# Editing a nanobody against a bacterial pathogenicity locus protein

The target was a bacterial protein annotated as "Pathogenicity locus", or possibly one domain of it: MAFNAAEKAALLTVKGIGEKVILRLEQMGIDSLAKLAQANPQDITEQAASLVGSNCWKNSPQAKAAISMAVDFAQKSVLKADE

The starting nanobody, numbered sequentially along its chain, was: EVQLLESGGGEVQPGGSLRLSCAASGFTISRYVMSWYRQAPGKQREWVSTIFRDGNTFYAESVKGRFTISRDNAKNTLYLQMSSLRAEDTAVYYCAREIYTITSSGRPTYDIVWGQGTLVTVKP

Modelled complex:
Amino acid sequence: MAFNAAEKAALLTVKGIGEKVILRLEQMGIDSLAKLAQANPQDITEQAASLVGSNCWKNSPQAKAAISMAVDFAQKSVLKADE
Amino acid sequence: EVQLLESGGGEVQPGGSLRLSCAASGFTISRYVMSWYRQAPGKQREWVSTIFRDGNTFYAESVKGRFTISRDNAKNTLYLQMSSLRAEDTAVYYCAREIYTITSSGRPTYDIVWGQGTLVTVKP
């Protein structure tokens, strides 16, 4: 499964989140805003950095900020509901 | 009962403009992610535009710069302002409420509520 078009368009506006990062999230099994909302930002930055090819990127405040902003956006988009 | 009712479709010449409306009932529109989709004859339904709960808007590349999504929370109504219309914009346009949820057990879910659709025909 993959992020839908609306989700992908929203994520691409986050500075530091490009198509390669989105592809890595999907490869990690994070393929919706609801799943992204539950993810640990540190785990994402460590694993996604290998796809974008920059050790500087993975350790940078900018990369950590980008992933944290994406997770925060996802959390704000999700409604908590009982089954 | 949750309902979405589109209106404003019709025939228009290339380069023309239309404003689509989607009257929502049974829920407060500003609390949800709201979208427009469209389906041309013989094609799959495709995403057009979305307005998120915080008011941020996003567009498919094919309509960017020509279409504007907006909402009027007082009227509980979603809009799609379409301009510079082209023949390839001919489709039935659907209003949608997209719901991303996490259940109390932590399971992520996704649901979508569709409107009836309104036909837009751009004459070739």

Every structure and effect on binding here came from a prediction model, so each was presumably a reasonable guess, and none was measured.

Step 1. The binder with p.Arg53Leu and p.Arg107Gly was predicted to bind less avidly than its parent, the best design so far. In CDR2, binder Arg53 had hydrogen-bonded to the backbone of target Lys76 and Val78, which a leucine side chain cannot do, while Arg107 in CDR3 had no steady contact. That made position 53 the likelier cause, although the variant could not be placed reliably. The parent was kept.

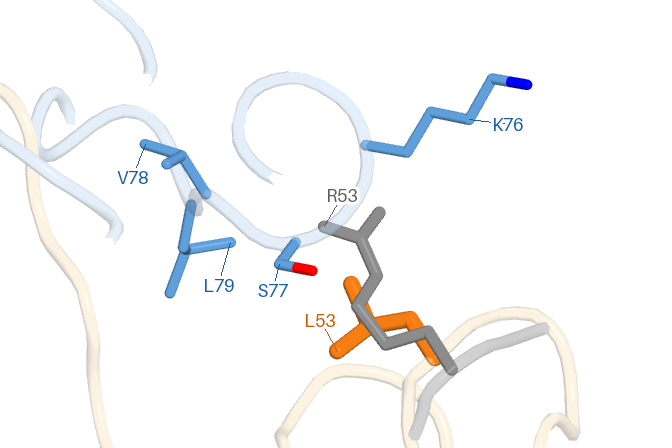
Binder edit p.Arg53Leu, with the old side chain in gray, the new one in orange, and target Lys76, Ser77, Val78 and Leu79 in blue. Throughout, dashed lines are the polar contacts of just the one model drawn; some don't hold up in repeat predictions, and the text doesn't count them.

Step 2. Applied to this binder, p.Arg107His yielded predicted binding about equal to the parent's. Neither arginine nor histidine at this CDR3 position held a lasting contact with the target, so there was probably little to gain or lose. The edit was not kept.

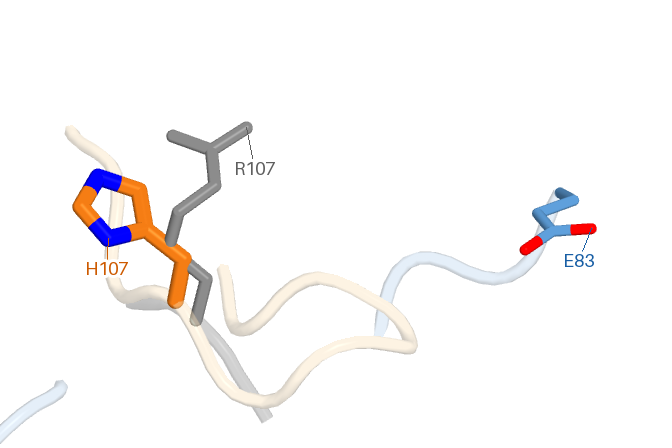
Binder edit p.Arg107His, shown with target Glu83.

Step 3. Binding-wise, the p.Thr101Gln variant was predicted to be improved. In CDR3, Thr101 had only grazed target Ala34, Val78, Leu79 and Ala81, whereas glutamine packed against target Leu79, perhaps thanks to its longer reach. Binder Arg53 also gained contact with target Ser77. This variant became the parent.

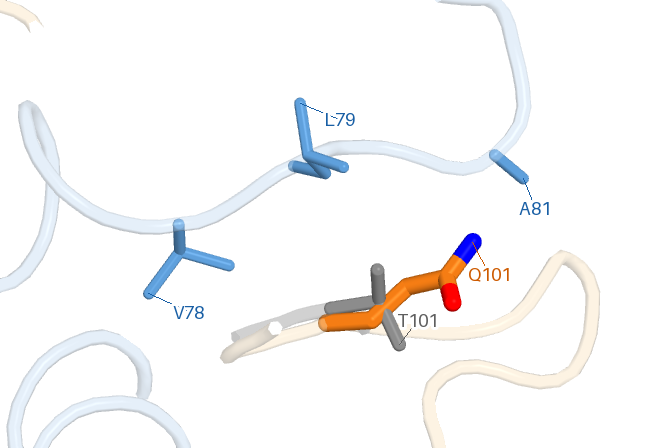
Binder edit p.Thr101Gln, shown with target Val78, Leu79 and Ala81.

Step 4. Against the parent, p.Phe58Asn with p.Ile102Phe was computed to bind far more weakly. Binder Phe58, in CDR2, had rested on Ala9, Ala10 and Thr13 of a target helix. Binder Ile102, in CDR3, had packed against target Gln38 and Val78 and made backbone hydrogen bonds with target Leu79 and Ala81. The variant had no dependable pose. Asparagine may have been too small and polar, or phenylalanine too bulky, and both were dropped.

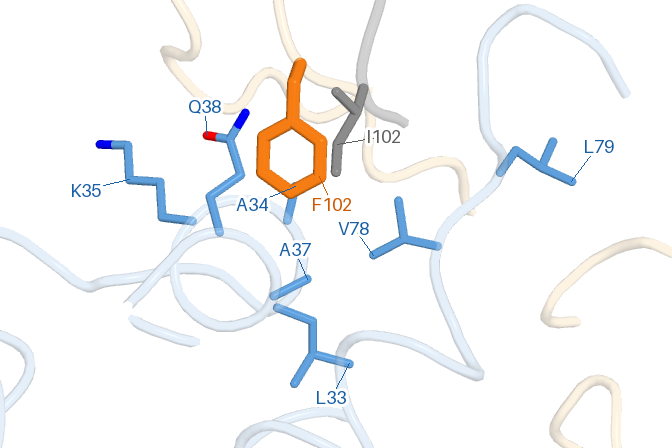
Binder edit p.Ile102Phe, laid onto the parent's pose, with target residues including Ala34, Gln38, Val78 and Leu79.

Step 5. The binder with p.Asp54Leu and p.Phe58Leu was expected to bind far less avidly than the parent. In CDR2, Asp54 had merely brushed target Phe73, while binder Phe58 had covered target Ala9, Ala10 and Thr13. No convincing complex emerged. Hydrophobicity alone may not have replaced a broad aromatic ring, though losing the aspartate could also have mattered. The parent stayed.

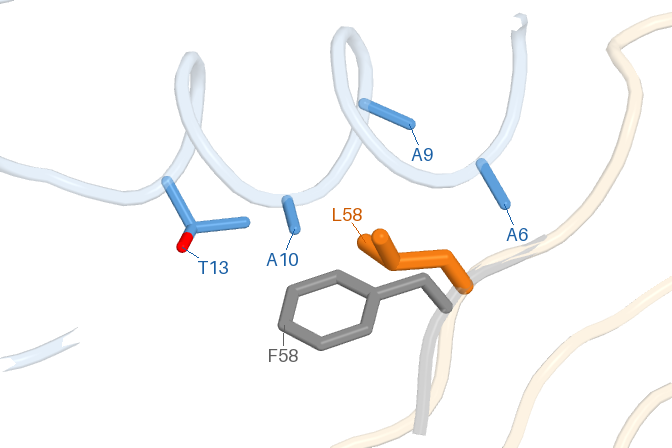
Binder edit p.Phe58Leu, shown with target Ala6, Ala9, Ala10 and Thr13.

Step 6. Together, p.Arg53Leu and p.Asp111Phe yielded a looser predicted binder. Binder Arg53 had touched target Ser77, hydrogen-bonded to the backbone of target Val78 and formed a salt bridge with target Glu83. Leucine only skimmed target Lys76, and binder Tyr100 lost its hydrogen bond to target Asn4. Position 111 in CDR3 had no steady contact before or after, so suspicion again fell on the missing arginine. Neither edit was kept.

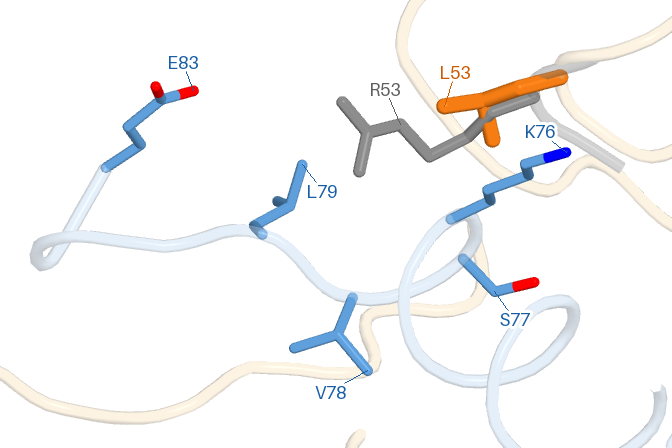
Binder edit p.Arg53Leu, shown with target Lys76, Ser77, Val78, Leu79 and Glu83.

Step 7. In the variant with p.Gln101Gly and p.Ile102Gly, modelled binding was severely impaired. These CDR3 side chains had lain against the target, the first on Leu79 and the second on Gln38 and Val78. Without them, the binder could not be positioned with confidence. Adjacent glycines probably removed packing and also loosened a stretch whose backbone had paired with the target's. The parent was retained.

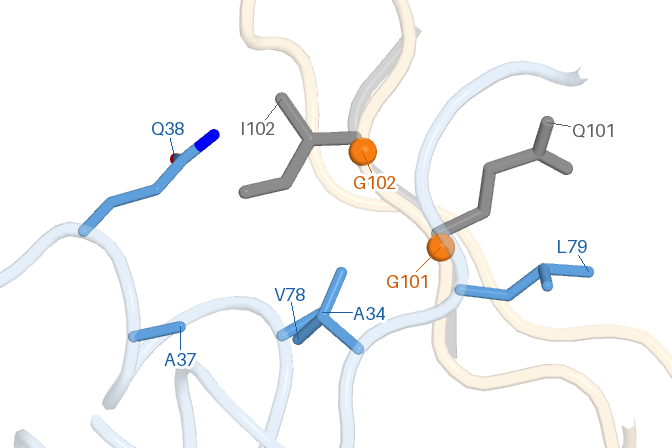
Binder edits p.Gln101Gly and p.Ile102Gly, shown with target Ala34, Ala37, Gln38, Val78 and Leu79.

Step 8. Compared with the parent, p.Phe58Tyr with p.Tyr110Arg came out stronger in the prediction. Binder Tyr58 kept the ring's contacts with target Ala9, Ala10 and Thr13. In CDR3, Tyr110 had hydrogen-bonded to target Asn4; arginine instead bonded to the backbone of target Ala2 and lay against target Glu7, forming a salt bridge. Binder Tyr100 lost its bond to target Asn4. The new charge pair was a plausible source of the gain, but neither edit was tried alone. Both were carried forward.

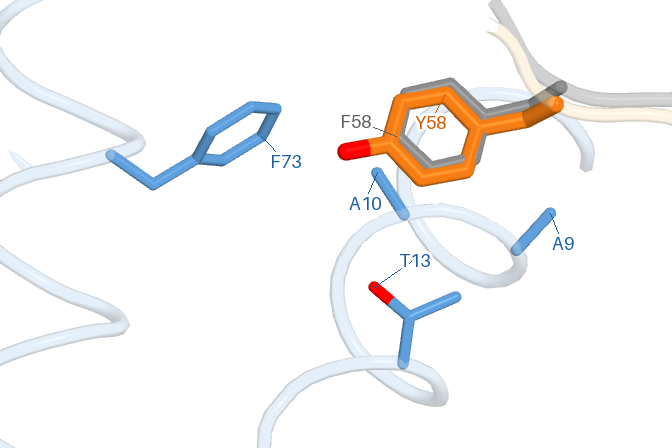
Binder edit p.Phe58Tyr, shown with target Ala9, Ala10, Thr13 and Phe73.

Step 9. The binder with p.Pro108Ile was predicted to bind far less avidly than the parent. Like proline, isoleucine at this CDR3 position sat against target Ala34 and Lys35. The losses came elsewhere: binder Tyr100 let go of target Leu33 and Val78, and binder Arg53 of target Ser77. Proline's ring restricts the backbone, so it may have held the loop in a shape that served other contacts. Proline stayed.

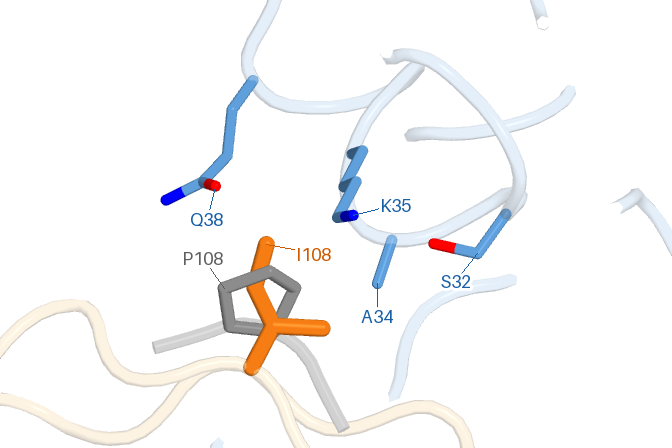
Binder edit p.Pro108Ile, shown with target Ser32, Ala34, Lys35 and Gln38.

Step 10. Applied together, p.Glu98Thr and p.Ile99Val yielded a tighter predicted binder. In CDR3, Thr98 gave up glutamate's hydrogen bond to target Asn4, while binder Val99 settled against target Leu79, which isoleucine had scarcely reached. Binder Tyr100 gained a hydrogen bond to target Glu7 and packing with target Ala34 and Ser77. In exchange, binder Phe52 lost target Ser77, and binder Ile102 lost target Val78 and its backbone bond to target Leu79. The smaller side chains perhaps let the loop reseat itself, though their separate shares were unknown. Both entered the parent.

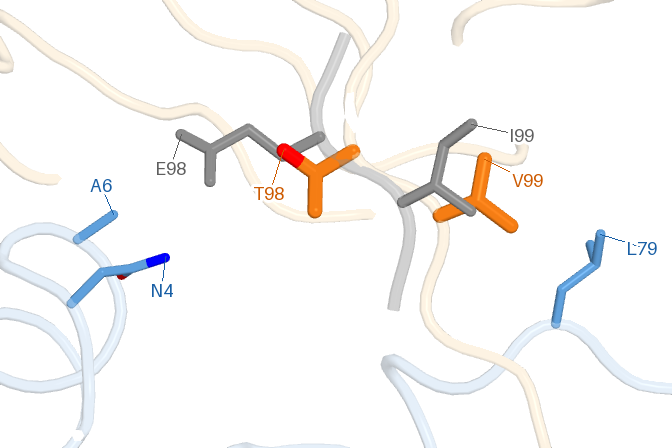
Binder edits p.Glu98Thr and p.Ile99Val, shown with target Asn4, Ala6 and Leu79.

Step 11. Binding-wise, the variant with p.Gly106Ser and p.Thr109Asp was computed to be greatly impaired. In CDR3, the backbone of Gly106 had hydrogen-bonded to target Gln38, and serine made no steady contact. Binder Thr109 had only brushed target Ala34. Aspartate packed against target Ser32, Ala34 and Lys35, with a hydrogen bond to the serine and a salt bridge to the lysine, but sat near the like charge of target Asp31. Binder Arg110 gained bonds to the target backbone at Ala2 and Asp31, while binder Tyr100 lost its bond to target Glu7 and, like binder Pro108, its packing with target Ala34. Charge repulsion or an altered turn may have outweighed the gains. Both edits were dropped.

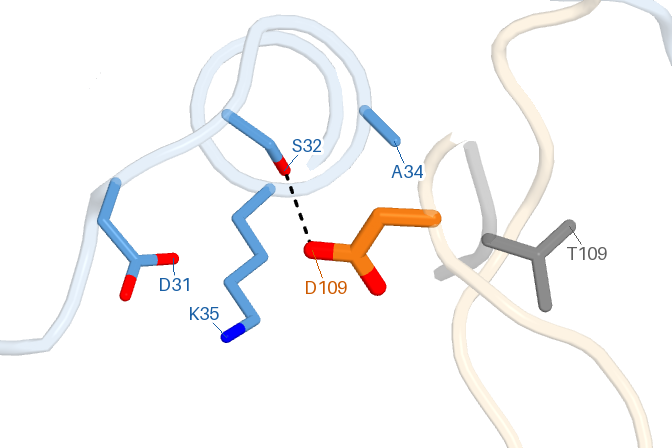
Binder edit p.Thr109Asp, shown with target Asp31, Ser32, Ala34 and Lys35.

Step 12. Against the parent, p.Tyr58Phe with p.Arg110Gly was far weaker in modelled binding. Binder Tyr58 had covered target Ala9, Ala10 and Thr13, and binder Arg110 had paired with target Glu7; the variant found no reliable placement. Since phenylalanine had made the same helix contacts earlier, the lost salt bridge or glycine's flexibility seemed the likelier cause. The parent stood.

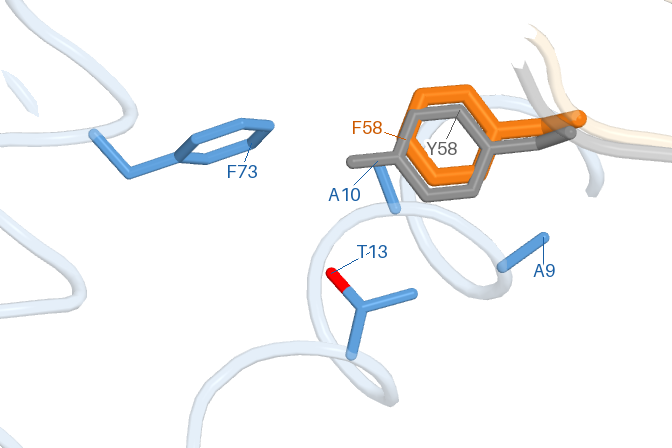
Binder edit p.Tyr58Phe, shown with target Ala9, Ala10, Thr13 and Phe73.

Step 13. The binder with p.Arg53Leu alone was expected to bind far less avidly than the parent. Arginine had bonded to the backbone of target Lys76 and Val78 and leaned on target Ser77, whereas leucine held no steady contact. The pose shifted, and binder Val99 came away from target Leu79. This isolated the edit from steps 1 and 6, and suggested that arginine's long, hydrogen-bond-donating side chain anchored CDR2 where the target helix ended. Arginine was kept.

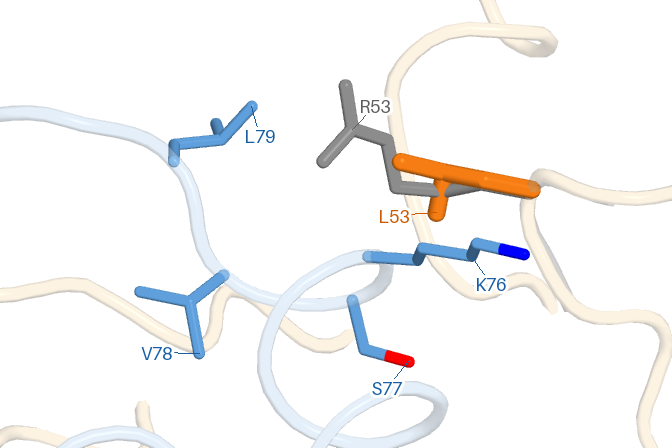
Binder edit p.Arg53Leu, shown with target Lys76, Ser77, Val78 and Leu79.

Step 14. The reversion p.Gln101Thr yielded a binder predicted to be about equivalent to the parent. By now, binder Gln101 only grazed target Ala34, Val78 and Leu79, and threonine did the same. The advantage seen in step 3 had apparently depended on surroundings that later edits changed. Glutamine remained.

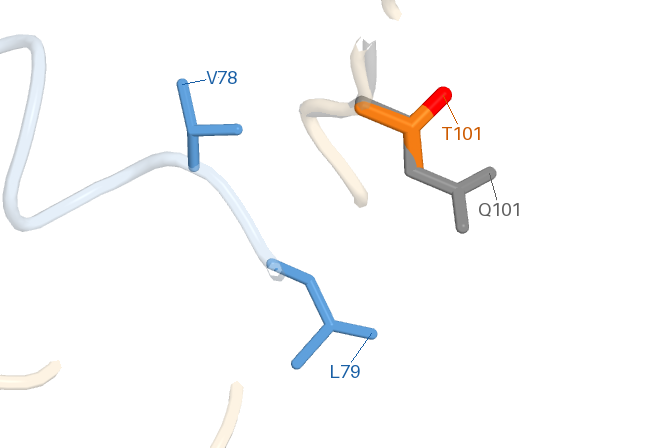
Binder edit p.Gln101Thr, shown with target Val78 and Leu79.

Step 15. For the variant with p.Phe52Thr and p.Asp54Ile, predicted binding was heavily impaired. In CDR2, Phe52 had nestled against target Ala10, Leu33 and Phe73, with binder Asp54 just touching the last of these. The variant took a different pose, where threonine barely met target Leu12 and Glu19, and isoleucine barely met that glutamate. A small polar residue probably could not replace the ring on that hydrophobic patch, though the second edit may have contributed. Neither was kept.

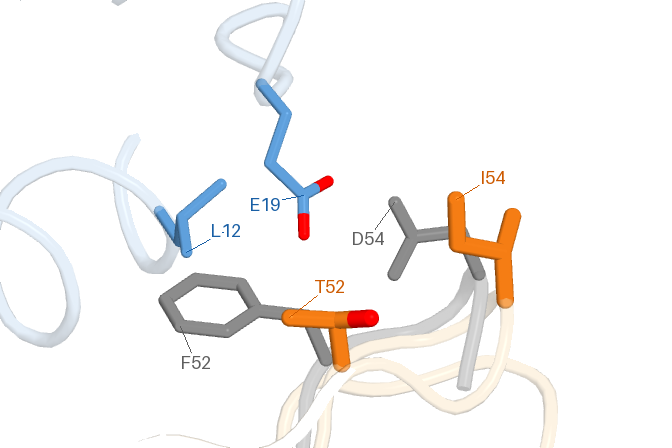
Binder edits p.Phe52Thr and p.Asp54Ile, with the parent laid onto the variant's pose, shown with target Leu12 and Glu19.

Step 16. Relative to the parent, p.Asp54Phe with p.Tyr58Phe was computed to be weaker. The pose changed here too. Binder position 54 went from brushing target Phe73 to packing against target Ala39 and Asn40, and binder position 58 left target Ala9, Ala10 and Thr13 for Gln75, Lys76 and Leu79. Every variant with a hydrophobic residue at 54 had lost or changed its pose, hinting that aspartate helped set the orientation, but each carried another edit. The parent stayed.

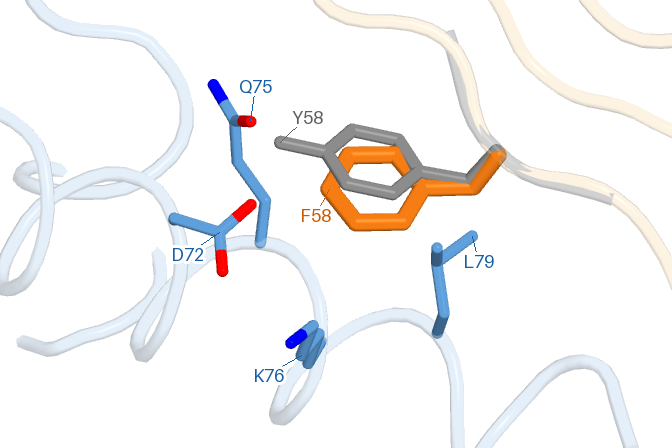
Binder edit p.Tyr58Phe, with the parent laid onto the variant's pose, shown with target Asp72, Gln75, Lys76 and Leu79.

Step 17. The binder with p.Ile102Ala was predicted to bind less avidly than the parent. Isoleucine had packed against target Ala34 and Gln38, while alanine reached only the glutamine, and binder Gly106 lost its backbone bond to that same residue. The larger side chain probably both covered the helix and supported the neighbouring turn. The edit was dropped.

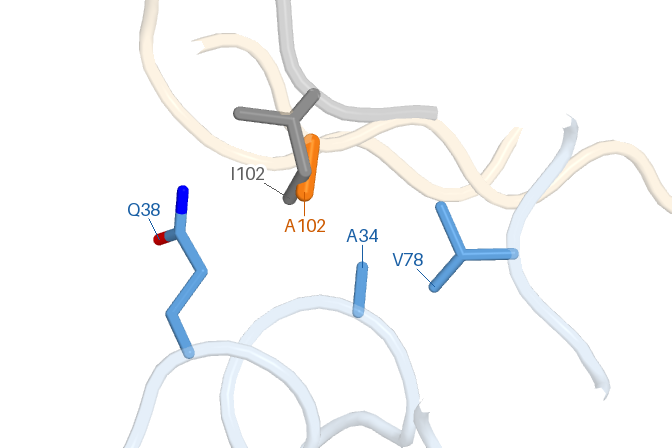
Binder edit p.Ile102Ala, shown with target Ala34, Gln38 and Val78.

The best design overall came from step 10 and carried p.Phe58Tyr, p.Glu98Thr, p.Ile99Val, p.Thr101Gln and p.Tyr110Arg. It was predicted to bind far better than the start, with a confidently modelled interface.

Its sequence was: EVQLLESGGGEVQPGGSLRLSCAASGFTISRYVMSWYRQAPGKQREWVSTIFRDGNTYYAESVKGRFTISRDNAKNTLYLQMSSLRAEDTAVYYCARTVYQITSSGRPTRDIVWGQGTLVTVKP

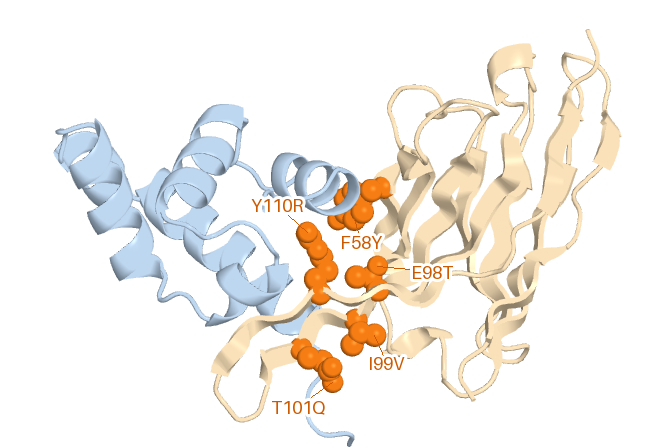
The whole final complex, with the target in pale blue, the binder in pale orange, and side chains that differ from the start as orange spheres.

So what did this target want from a binder? In CDR2, the predictions favored aromatic rings on largely nonpolar helix surfaces: binder Phe52 on target Ala10, Leu33 and Phe73, and binder Tyr58 on target Ala9, Ala10 and Thr13. They also favored arginine at 53, bonding to the target backbone. Binder Tyr32, Trp47 and Thr50 added packing, and binder Tyr100 linked target Glu7, Leu33 and the stretch around Val78, but these binder positions were never edited.

In CDR3, the predictions favored a substantial aliphatic side chain at 102 and proline at 108. On the evidence of paired edits, they also favored compact residues at 98 and 99, glycine at 106, and arginine at 110 facing target Glu7. Binder positions 101 and 107 tolerated the single edits tried.

The predictions argued against leucine at binder position 53, isoleucine at 108 and alanine at 102. Less certainly, they argued against losing the rings at 52 and 58, hydrophobic residues at 54, glycines at 101, 102 or 110, and a negative charge near target Asp31. Above all, they favored keeping these anchors and the loop shape that appeared to position them, since new local contacts did not always make up for disturbing them.